# A minibinder against a bacterial peptidoglycan recognition protein family domain

The starting design is a helical minibinder of 75 residues that rests mainly its second helix against the target, a bacterial protein containing a peptidoglycan recognition protein family domain.

Target sequence: MRTIKLIVIHCSDTESGKDYSVEDITSWHKQRGFRTIGYHFLIHPDGEIDGAKQGCRSIPEIGAHVRGYNRASIGICYIGGLLYSEPADTRTPAQIDALRCLIKSLESIYPEIEIVGHRDLSVDLNGDGVIQKQEWMKECPSFDVKTEL

Starting design: QKGRELSDEEVREIARRFAEGMRGLTPRMQALETDIAFEEYQKYSLESLERIRDAMPEGPARDAQREVIDRRLAQ

The predicted pose of the binder on its target:
Amino acid sequence: MRTIKLIVIHCSDTESGKDYSVEDITSWHKQRGFRTIGYHFLIHPDGEIDGAKQGCRSIPEIGAHVRGYNRASIGICYIGGLLYSEPADTRTPAQIDALRCLIKSLESIYPEIEIVGHRDLSVDLNGDGVIQKQEWMKECPSFDVKTEL
Amino acid sequence: QKGRELSDEEVREIARRFAEGMRGLTPRMQALETDIAFEEYQKYSLESLERIRDAMPEGPARDAQREVIDRRLAQ
């Protein structure tokens, strides 16, 4: 049984107002060489949450969503992250609520779990212990998880 | 049964936290949390899961833990 210490929040890097299925994401990740969808949860624009029952990875399975951190983390992806092809916080009110509820549920089961955005796991280029915007390897999840959950 | 036996303190804390997590959730979110608990609690003994249930007052969390146990037994 893997030990889970971290929740990593992602977006799909897709345009606001569009939706995609677990099957769509699975197809994209297979094309990248993954066995299946790399996330444990997928949050749709209407706030619907897909998990293992809908084809996401089960929690005991190691994800494929963040290099160097997959073994100890749960990957949550909301559909969105682009507005007119630019990184933006496109979370709908339903997605914001669904994400908060899901995190509350996970914290009730994993009491010391930490929550970060994908971009918060970037390399600290200047060595000061703070990840600067210019050090962000990706804009994902296109909002600041530490201040905007 | 297989899995780690929990101390009395661990049982009480898990039961309290699980009950708090269930508060105010819609039935759909309660079902999702039950699924998460079922997957995570595979690492605990069946006896410990029963002790967690018994540490909860009647309500959505105790019902969810009962479902976790039922699913464990059906495996």
């Amino acid at each position: 049984m893997r030990t889970i210490k971290l929740i990593v929040i992602h977006c799909s890097d897709t345009e606001s107002g569009k939706d995609y299925s677990v099957e769509d994401i699975t197809s994209w990740h297979k094309q990248r060489g993954f066995r299946t969808i790399g996330y444990h949860f997928l949050i749709h624009p209407d706030g619907e949450i897909d998990g293992a029952k809908q084809g996401c990875r089960s929690i005991p399975e190691i994800g494929a969503h963040v290099r160097g951190y997959n073994r100890a983390s749960i990957g949550i992806c909301y559909i969105g992250g682009l507005l007119y092809s630019e990184p933006a916080d496109t979370r709908t009110p339903a997605q914001i609520d669904a994400l908060r509820c899901l995190i509350k549920s996970l914290e009730s089961i994993y009491p010391e779990i930490e929550i970060v955005g994908h971009r918060d796991l970037s390399v600290d280029l200047n060595g000061d212990g703070v990840i600067q915007k210019q050090e962000w390897m990706k804009e994902c999840p296109s909002f600041d998880v530490k201040t905007e959950l | 049964q297989k899995g780690r036996e929990l101390s009395d303190e661990e049982v009480r804390e898990i039961a309290r936290r699980f009950a708090e997590g269930m508060r105010g959730l819609t039935p759909r979110m309660q079902a999702l949390e039950t699924d998460i608990a079922f997957e995570e609690y595979q690492k605990y003994s069946l006896e410990s899961l029963e002790r967690i249930r018994d540490a909860m007052p009647e309500g959505p969390a105790r019902d969810a833990q009962r479902e976790v146990i039922d699913r464990r037994l059906a495996q």

Every structure and every change in binding described here is a computed prediction, not a measurement.

At the centre of helix 2, binder I36 sits among target F41, I59, L106 and I109. Binder M29 and L32 extend this hydrophobic contact to target I49, with M29 also reaching C101. Polar contacts surround them: binder E33 hydrogen-bonds to target S105 and S108, E39 to the backbone of target I59, and E40 to target Y110. Binder R28 and D35 form salt bridges with target E48 and K53, respectively. Outside this helix, binder R17 lies against target S108 and P111, and the backbone of binder R23 bonds to target K104.

Each design is made from and compared with the incumbent, the best design so far.

1. Is K43V predicted to favour binding or disfavour it? It strongly disfavours it, and the starting design remains the incumbent. Binder K43, on helix 2, only grazes target M1, yet with valine there the binder cannot be placed reliably. So slight a contact does not explain the loss, though valine's low helix propensity might contribute.

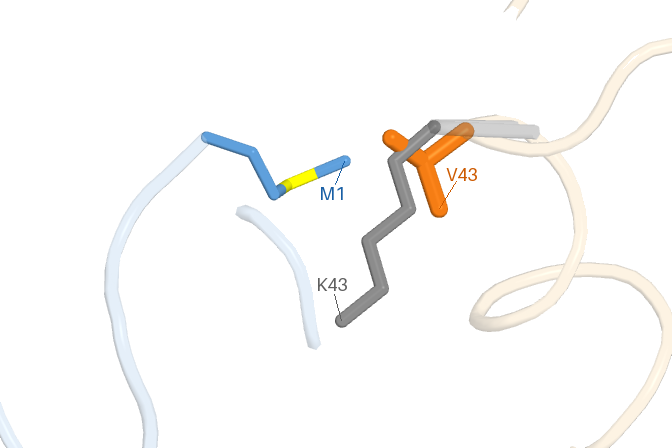
K43V beside target M1, with the old side chain in gray, the new one in orange and the target in blue. These views use one predicted model apiece and draw its polar contacts as dashes; a bond that most other predictions lack is treated as absent in the text.

2. Should E20Q/E40W be considered a gain-of-binding variant? No, it loses much of its predicted binding. Binder E20, on helix 1, brushes target K104, while E40 lies against target I109 and Y110 and hydrogen-bonds to the latter. The variant has no dependable docked arrangement. Replacing that hydrogen-bond acceptor with bulky tryptophan is a plausible cause, but the two substitutions are not separated.

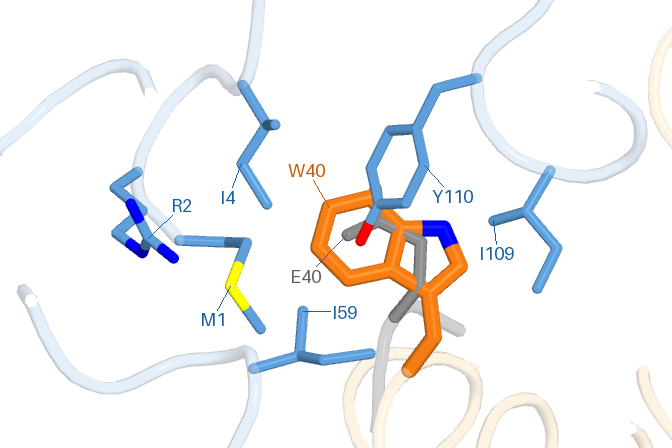
E40W with target M1, R2, I4, I59, I109 and Y110.

3. In what direction, if any, would E40N move predicted binding? Sharply downward. The contacts of binder E40 with target I109 and Y110 give way to an uncertain placement of the whole binder. Asparagine can hydrogen-bond but is shorter and uncharged, which suggests that polarity alone is not enough here.

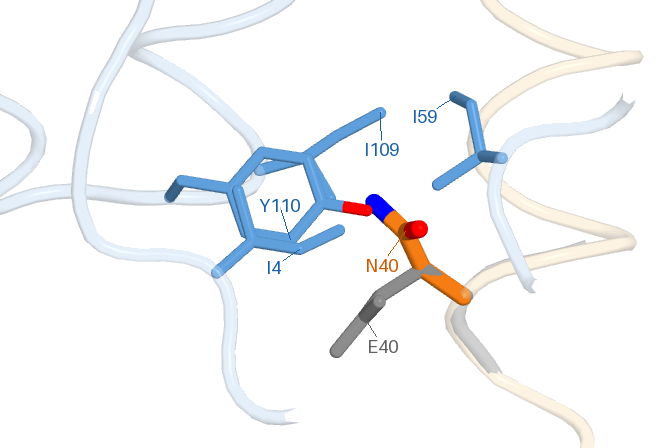
E40N laid onto the earlier design's pose, with target I4, I59, I109 and Y110.

4. How would you characterise the binding outcome of R28Y/L32I? Predicted binding improves, and this design becomes the incumbent. On helix 2, the salt bridge from R28 to target E48 is replaced by hydrogen bonds from Y28 to E48 and to the backbone of target I49. Binder L32 rested against I49, whereas I32 only skims target I49 and L102. Elsewhere, binder R17 loses contact with target S108, and E39 with target P60. The new backbone bond may fix the helix more precisely than a flexible arginine could, but neither substitution can be credited alone.

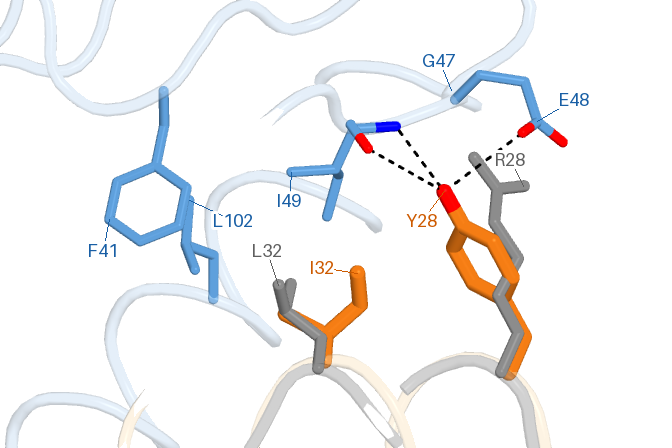
R28Y/L32I with target F41, G47, E48, I49 and L102.

5. Does R17W favour binding or disfavour it? It is predicted to disfavour it heavily, so the incumbent stays. Binder R17, on helix 1, leans on target P111, and with tryptophan no convincing complex emerges. Aromatic rings often stack well on proline, but this site may not accommodate a large, rigid one.

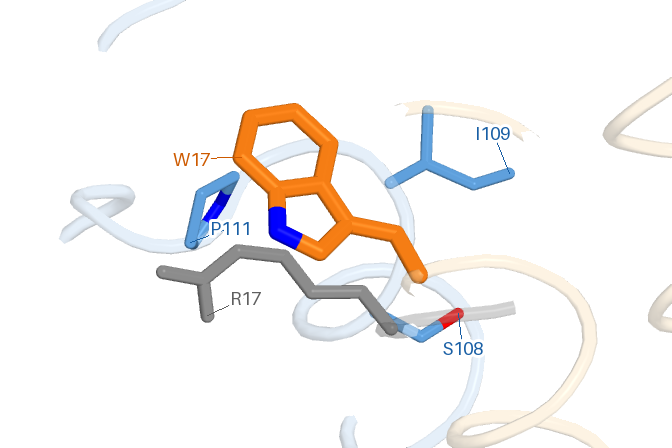
R17W with target S108, I109 and P111.

6. Should Y28S/M29E count as a gain-of-binding variant? No, modelled binding falls steeply. In the incumbent, Y28 bonds to target E48 and I49, and M29 nestles against target I49 and C101. The variant's position on the target is unresolved. Serine probably lacks tyrosine's reach, and glutamate brings a charge to a nonpolar patch, so either could be responsible.

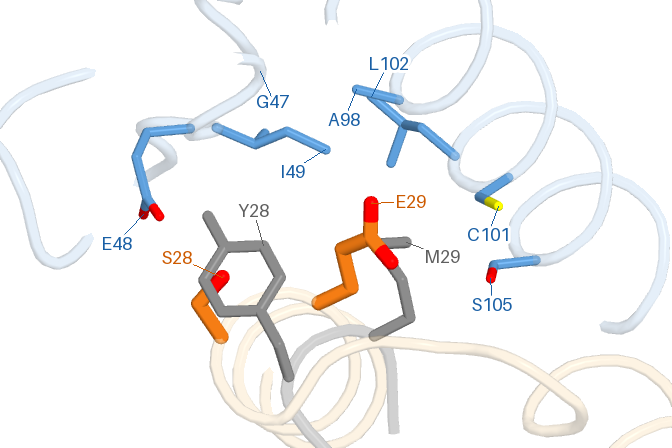
Y28S/M29E with target residues including E48, I49, C101 and L102.

7. Which way, if any, would R17D/G21A move binding? Far downward, by prediction. On helix 1, R17 meets target P111 and G21 lightly touches target S108, but the variant finds no trustworthy fit. Aspartate shortens the side chain and reverses its charge, while alanine adds a methyl group where room may be scarce. Their effects cannot be told apart.

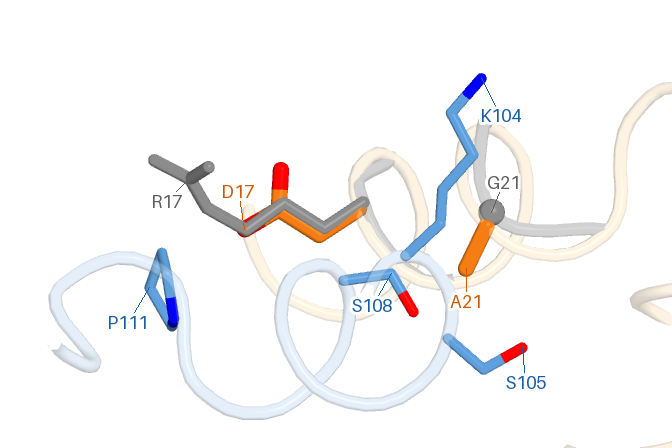
R17D/G21A laid onto the earlier design's pose, with target K104, S105, S108 and P111.

8. What is the binding outcome of I36F/E39L? Predicted binding is severely impaired. Binder I36 fills the central hydrophobic patch, while E39 lies along target S58 and I59 and bonds to the I59 backbone. After the substitutions, the binding mode is uncertain. Phenylalanine may crowd the patch, and leucine's side chain cannot hydrogen-bond, so both are suspects.

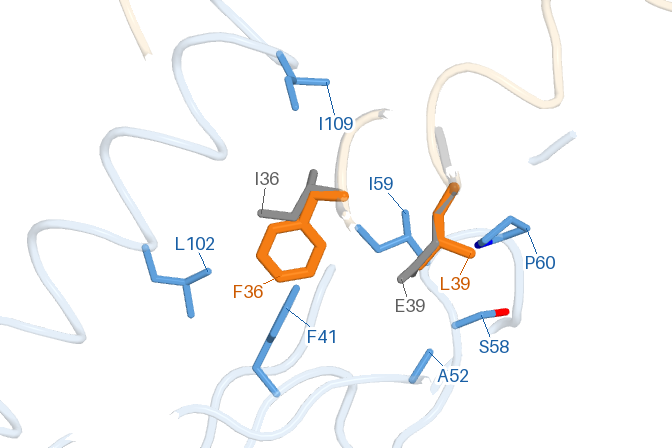
I36F/E39L laid onto the earlier design's pose, with target residues including F41, S58, I59 and I109.

9. Is Y28F expected to favour binding or disfavour it? It disfavours it greatly. Binder Y28 hydrogen-bonds to target E48 and the I49 backbone, and with phenylalanine the binder no longer docks reliably. Because only the hydroxyl is removed, this is good evidence that the incumbent depends on that group and that the ring alone does not suffice.

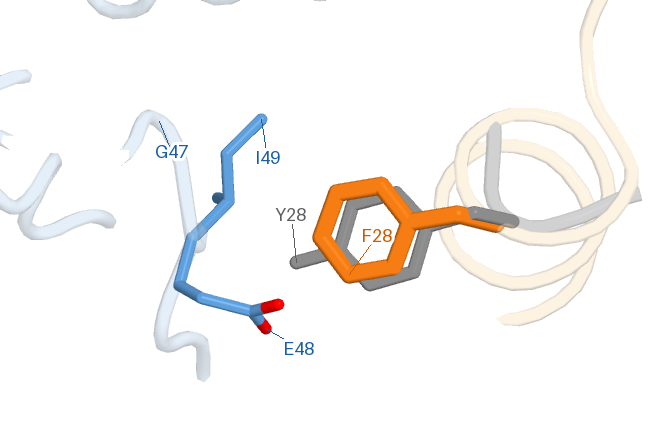
Y28F with target G47, E48 and I49.

10. Is A37W/E40T a gain-of-binding variant? No, it suffers a large predicted loss. On helix 2, W37 presses against target I109, which alanine hardly reached, and T40 keeps glutamate's contacts with target I109 and Y110, including the hydrogen bond. Binder Y41 also gains contact with I109, while E39 loses its packing against target I59. These changes do not readily explain so large a loss, and they show that added contact need not mean a better design.

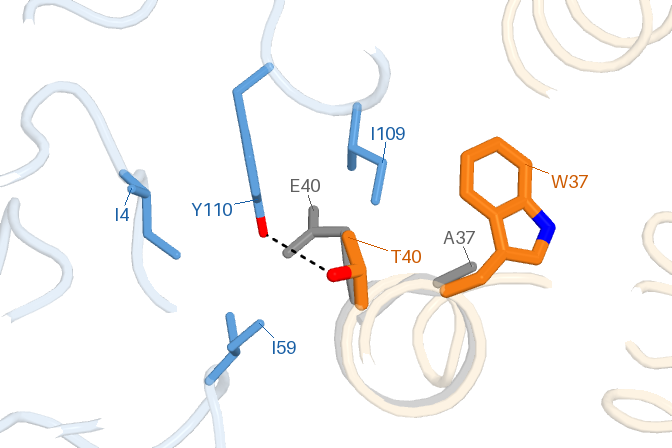
A37W/E40T with target I4, I59, I109 and Y110.

11. In what direction, if any, would F18L move predicted binding? Upward, and it joins R28Y/L32I in the incumbent. Binder F18, on helix 1, has only a glancing contact with target S108, and L18 has no persistent target contact. The interface contacts do not explain the gain. Perhaps the smaller side chain lets the binder's helices settle together more favourably.

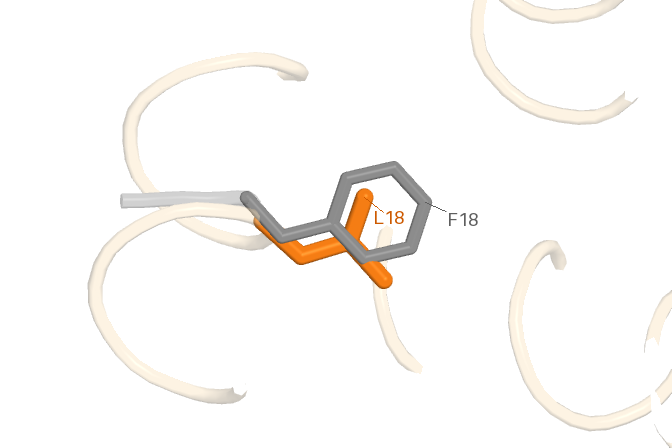
F18L, with no target residue close enough to be drawn.

12. How would you characterise the outcome of L25Q/E50Q? Modelled binding improves, and both substitutions are carried forward. In the loop before helix 2, L25 only brushed target S105, whereas Q25 rests against target C101. The nearby bond from the binder's R23 backbone to target K104, which had lapsed, returns. Position 50, on helix 3, makes no lasting target contact before or after. A better-seated loop is the likelier explanation, although removing the charge at position 50 could also matter.

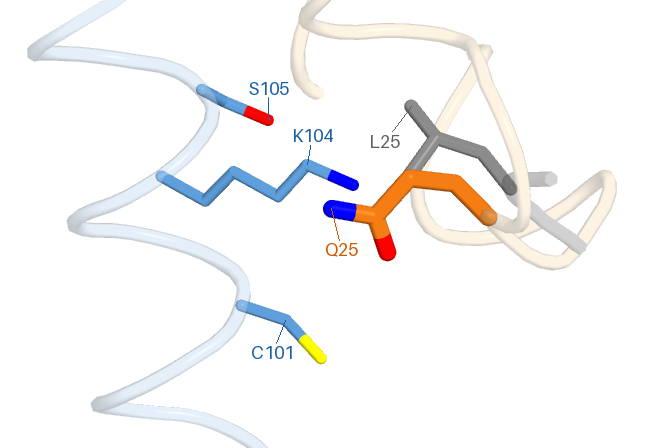
L25Q with target C101, K104 and S105.

13. Does I36L favour binding or disfavour it? It is predicted to disfavour it, and the incumbent stays. Leucine keeps contact with target I59 and L106 and picks up S105, but gives up target F41 and I109. Binder D35 also stops packing against target K53, and E39 loses both its contact with target S58 and its bond to the I59 backbone. The two side chains are isomers, so shape appears to matter: isoleucine's branching may seat the helix so that its neighbours can reach their partners.

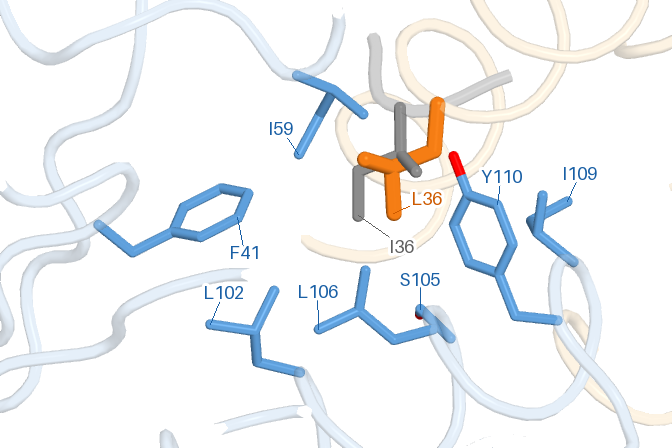
I36L with target residues including F41, I59, S105, L106 and I109.

14. Should Y41V be considered a gain-of-binding variant? No, computed binding drops sharply. Binder Y41, on helix 2, scarcely meets target I109, yet the valine variant has no well-defined place on the target. That contact does not account for the result. The ring may instead support the binder's own fold.

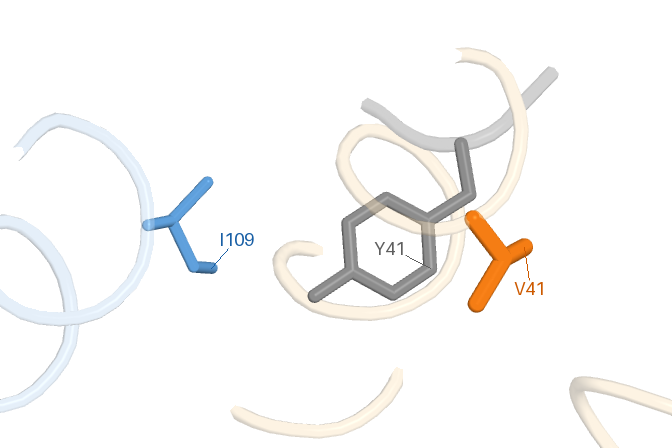
Y41V beside target I109.

15. Which way, if any, would R17N/Y41W move predicted binding? A long way downward. In this incumbent, R17 lies against both target S108 and P111, and the shorter N17 keeps only S108. Binder W41 touches target I109 as lightly as tyrosine did. Losing P111 fits the poor showing of the other replacements for R17, but tryptophan could also disturb the binder internally.

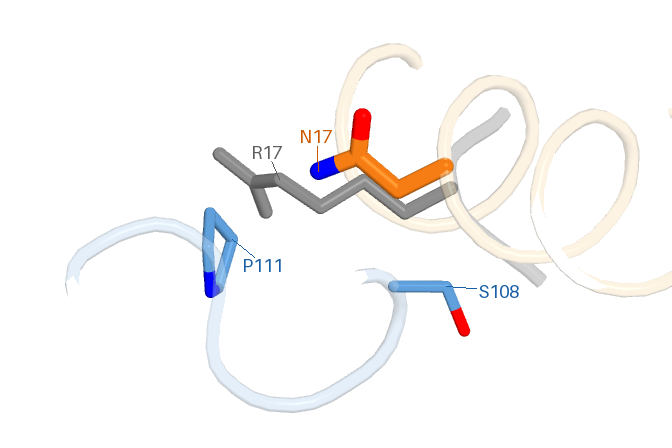
R17N with target S108 and P111.

16. What is the binding outcome of R23N? Predicted binding is essentially unchanged, and the incumbent keeps R23. This binder loop residue bonds to target K104 through its backbone, and asparagine preserves that bond. This probably explains why exchanging the side chain matters so little.

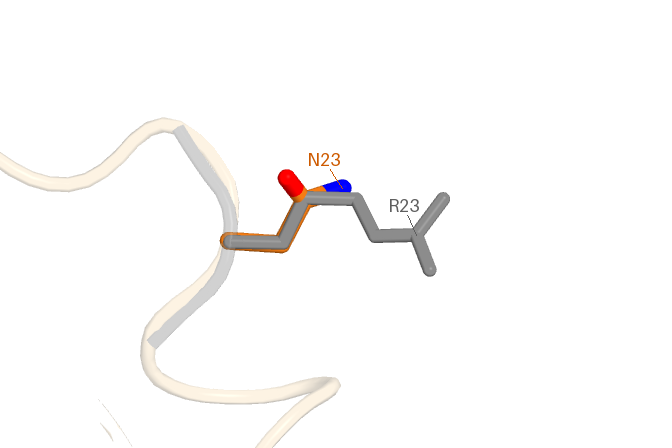
R23N, with no target residue close enough to be drawn.

17. Is Y28N/K43M predicted to favour binding or disfavour it? It strongly disfavours it. In the incumbent, Y28 bonds to the backbone of target I49 and K43 now rests against target M1. With both ends of helix 2 altered, no reliable complex is found. Asparagine may be too short to stand in for tyrosine, though the loss of lysine could contribute too.

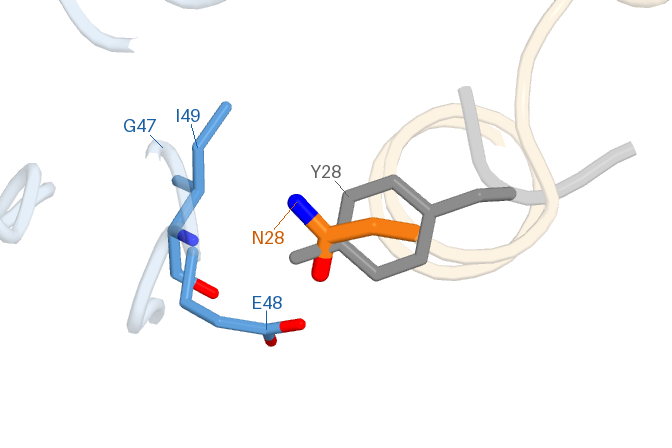
Y28N with target G47, E48 and I49.

18. Should I36K/E39K count as a gain-of-binding variant? No, it is expected to bind far less well. Binder I36 occupies the hydrophobic centre and E39 bonds to the target's I59 backbone, but the double lysine variant cannot be positioned with confidence. Burying a charge at position 36 is probably costly, and lysine at position 39 cannot accept a hydrogen bond as glutamate does. Either might be enough.

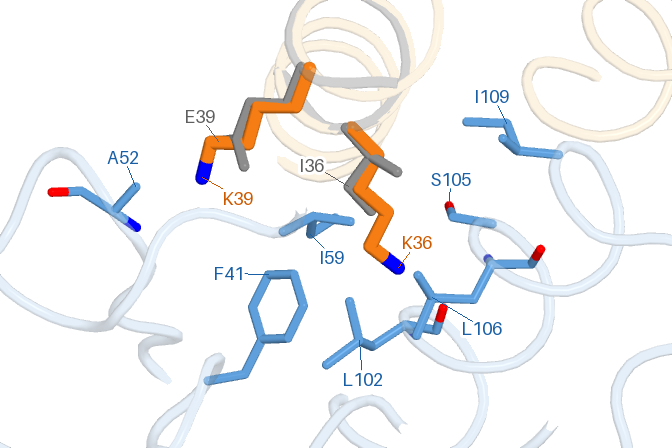
I36K/E39K laid onto the earlier design's pose, with target residues including F41, I59, L106 and I109.

19. In what direction, if any, would E40M move predicted binding? Steeply downward, so the incumbent stays. Binder M40 keeps glutamate's packing against target I109 and Y110 and adds target I59, but the hydrogen bond to Y110 disappears. Extra nonpolar contact apparently cannot replace the carboxylate. Since asparagine also fared badly, as did the threonine design that kept the bond, glutamate's combination of reach, charge and hydrogen bonding may be what counts.

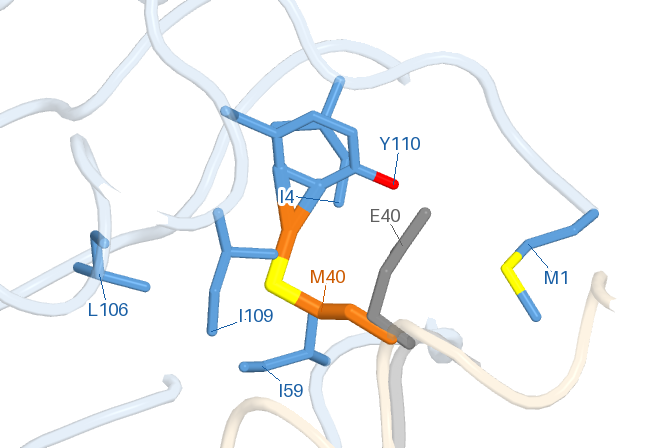
E40M with target M1, I4, I59, L106, I109 and Y110.

The best design overall is design 12, which carries F18L/L25Q/R28Y/L32I/E50Q. It has a confidently modelled interface and is predicted to bind far better than the starting design.

Final sequence: QKGRELSDEEVREIARRLAEGMRGQTPYMQAIETDIAFEEYQKYSLESLQRIRDAMPEGPARDAQREVIDRRLAQ

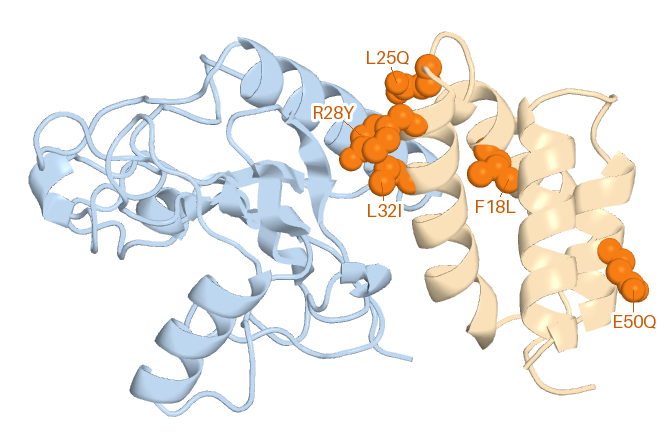
The whole final complex, with the target in pale blue, the binder in pale orange and the side chains that differ from the start as orange spheres.

Against this target, the predictions favour a helix with a closely fitted hydrophobic centre and polar anchors on either side. The centre is isoleucine at binder position 36, facing target F41, I59, L106 and I109, accompanied by M29 against target I49, C101 and L102. The best-supported anchors are tyrosine at 28, whose hydroxyl reaches the target's I49 backbone, and glutamate at 40, bonded to target Y110. Binder E33, D35 and E39 add acidic partners for target S105 and S108, K53 and the I59 backbone, respectively, though none was tested alone.

Around that core, the predictions favour keeping binder R17, Y41 and K43, with leucine at 18 and the jointly introduced glutamines at 25 and 50. Position 23 accepts arginine or asparagine. They disfavour reshaping I36, removing the Y28 hydroxyl, replacing E40 and putting valine at 41 or 43. On the weaker evidence of paired substitutions, they also disfavour charged side chains at the hydrophobic positions 29 and 36.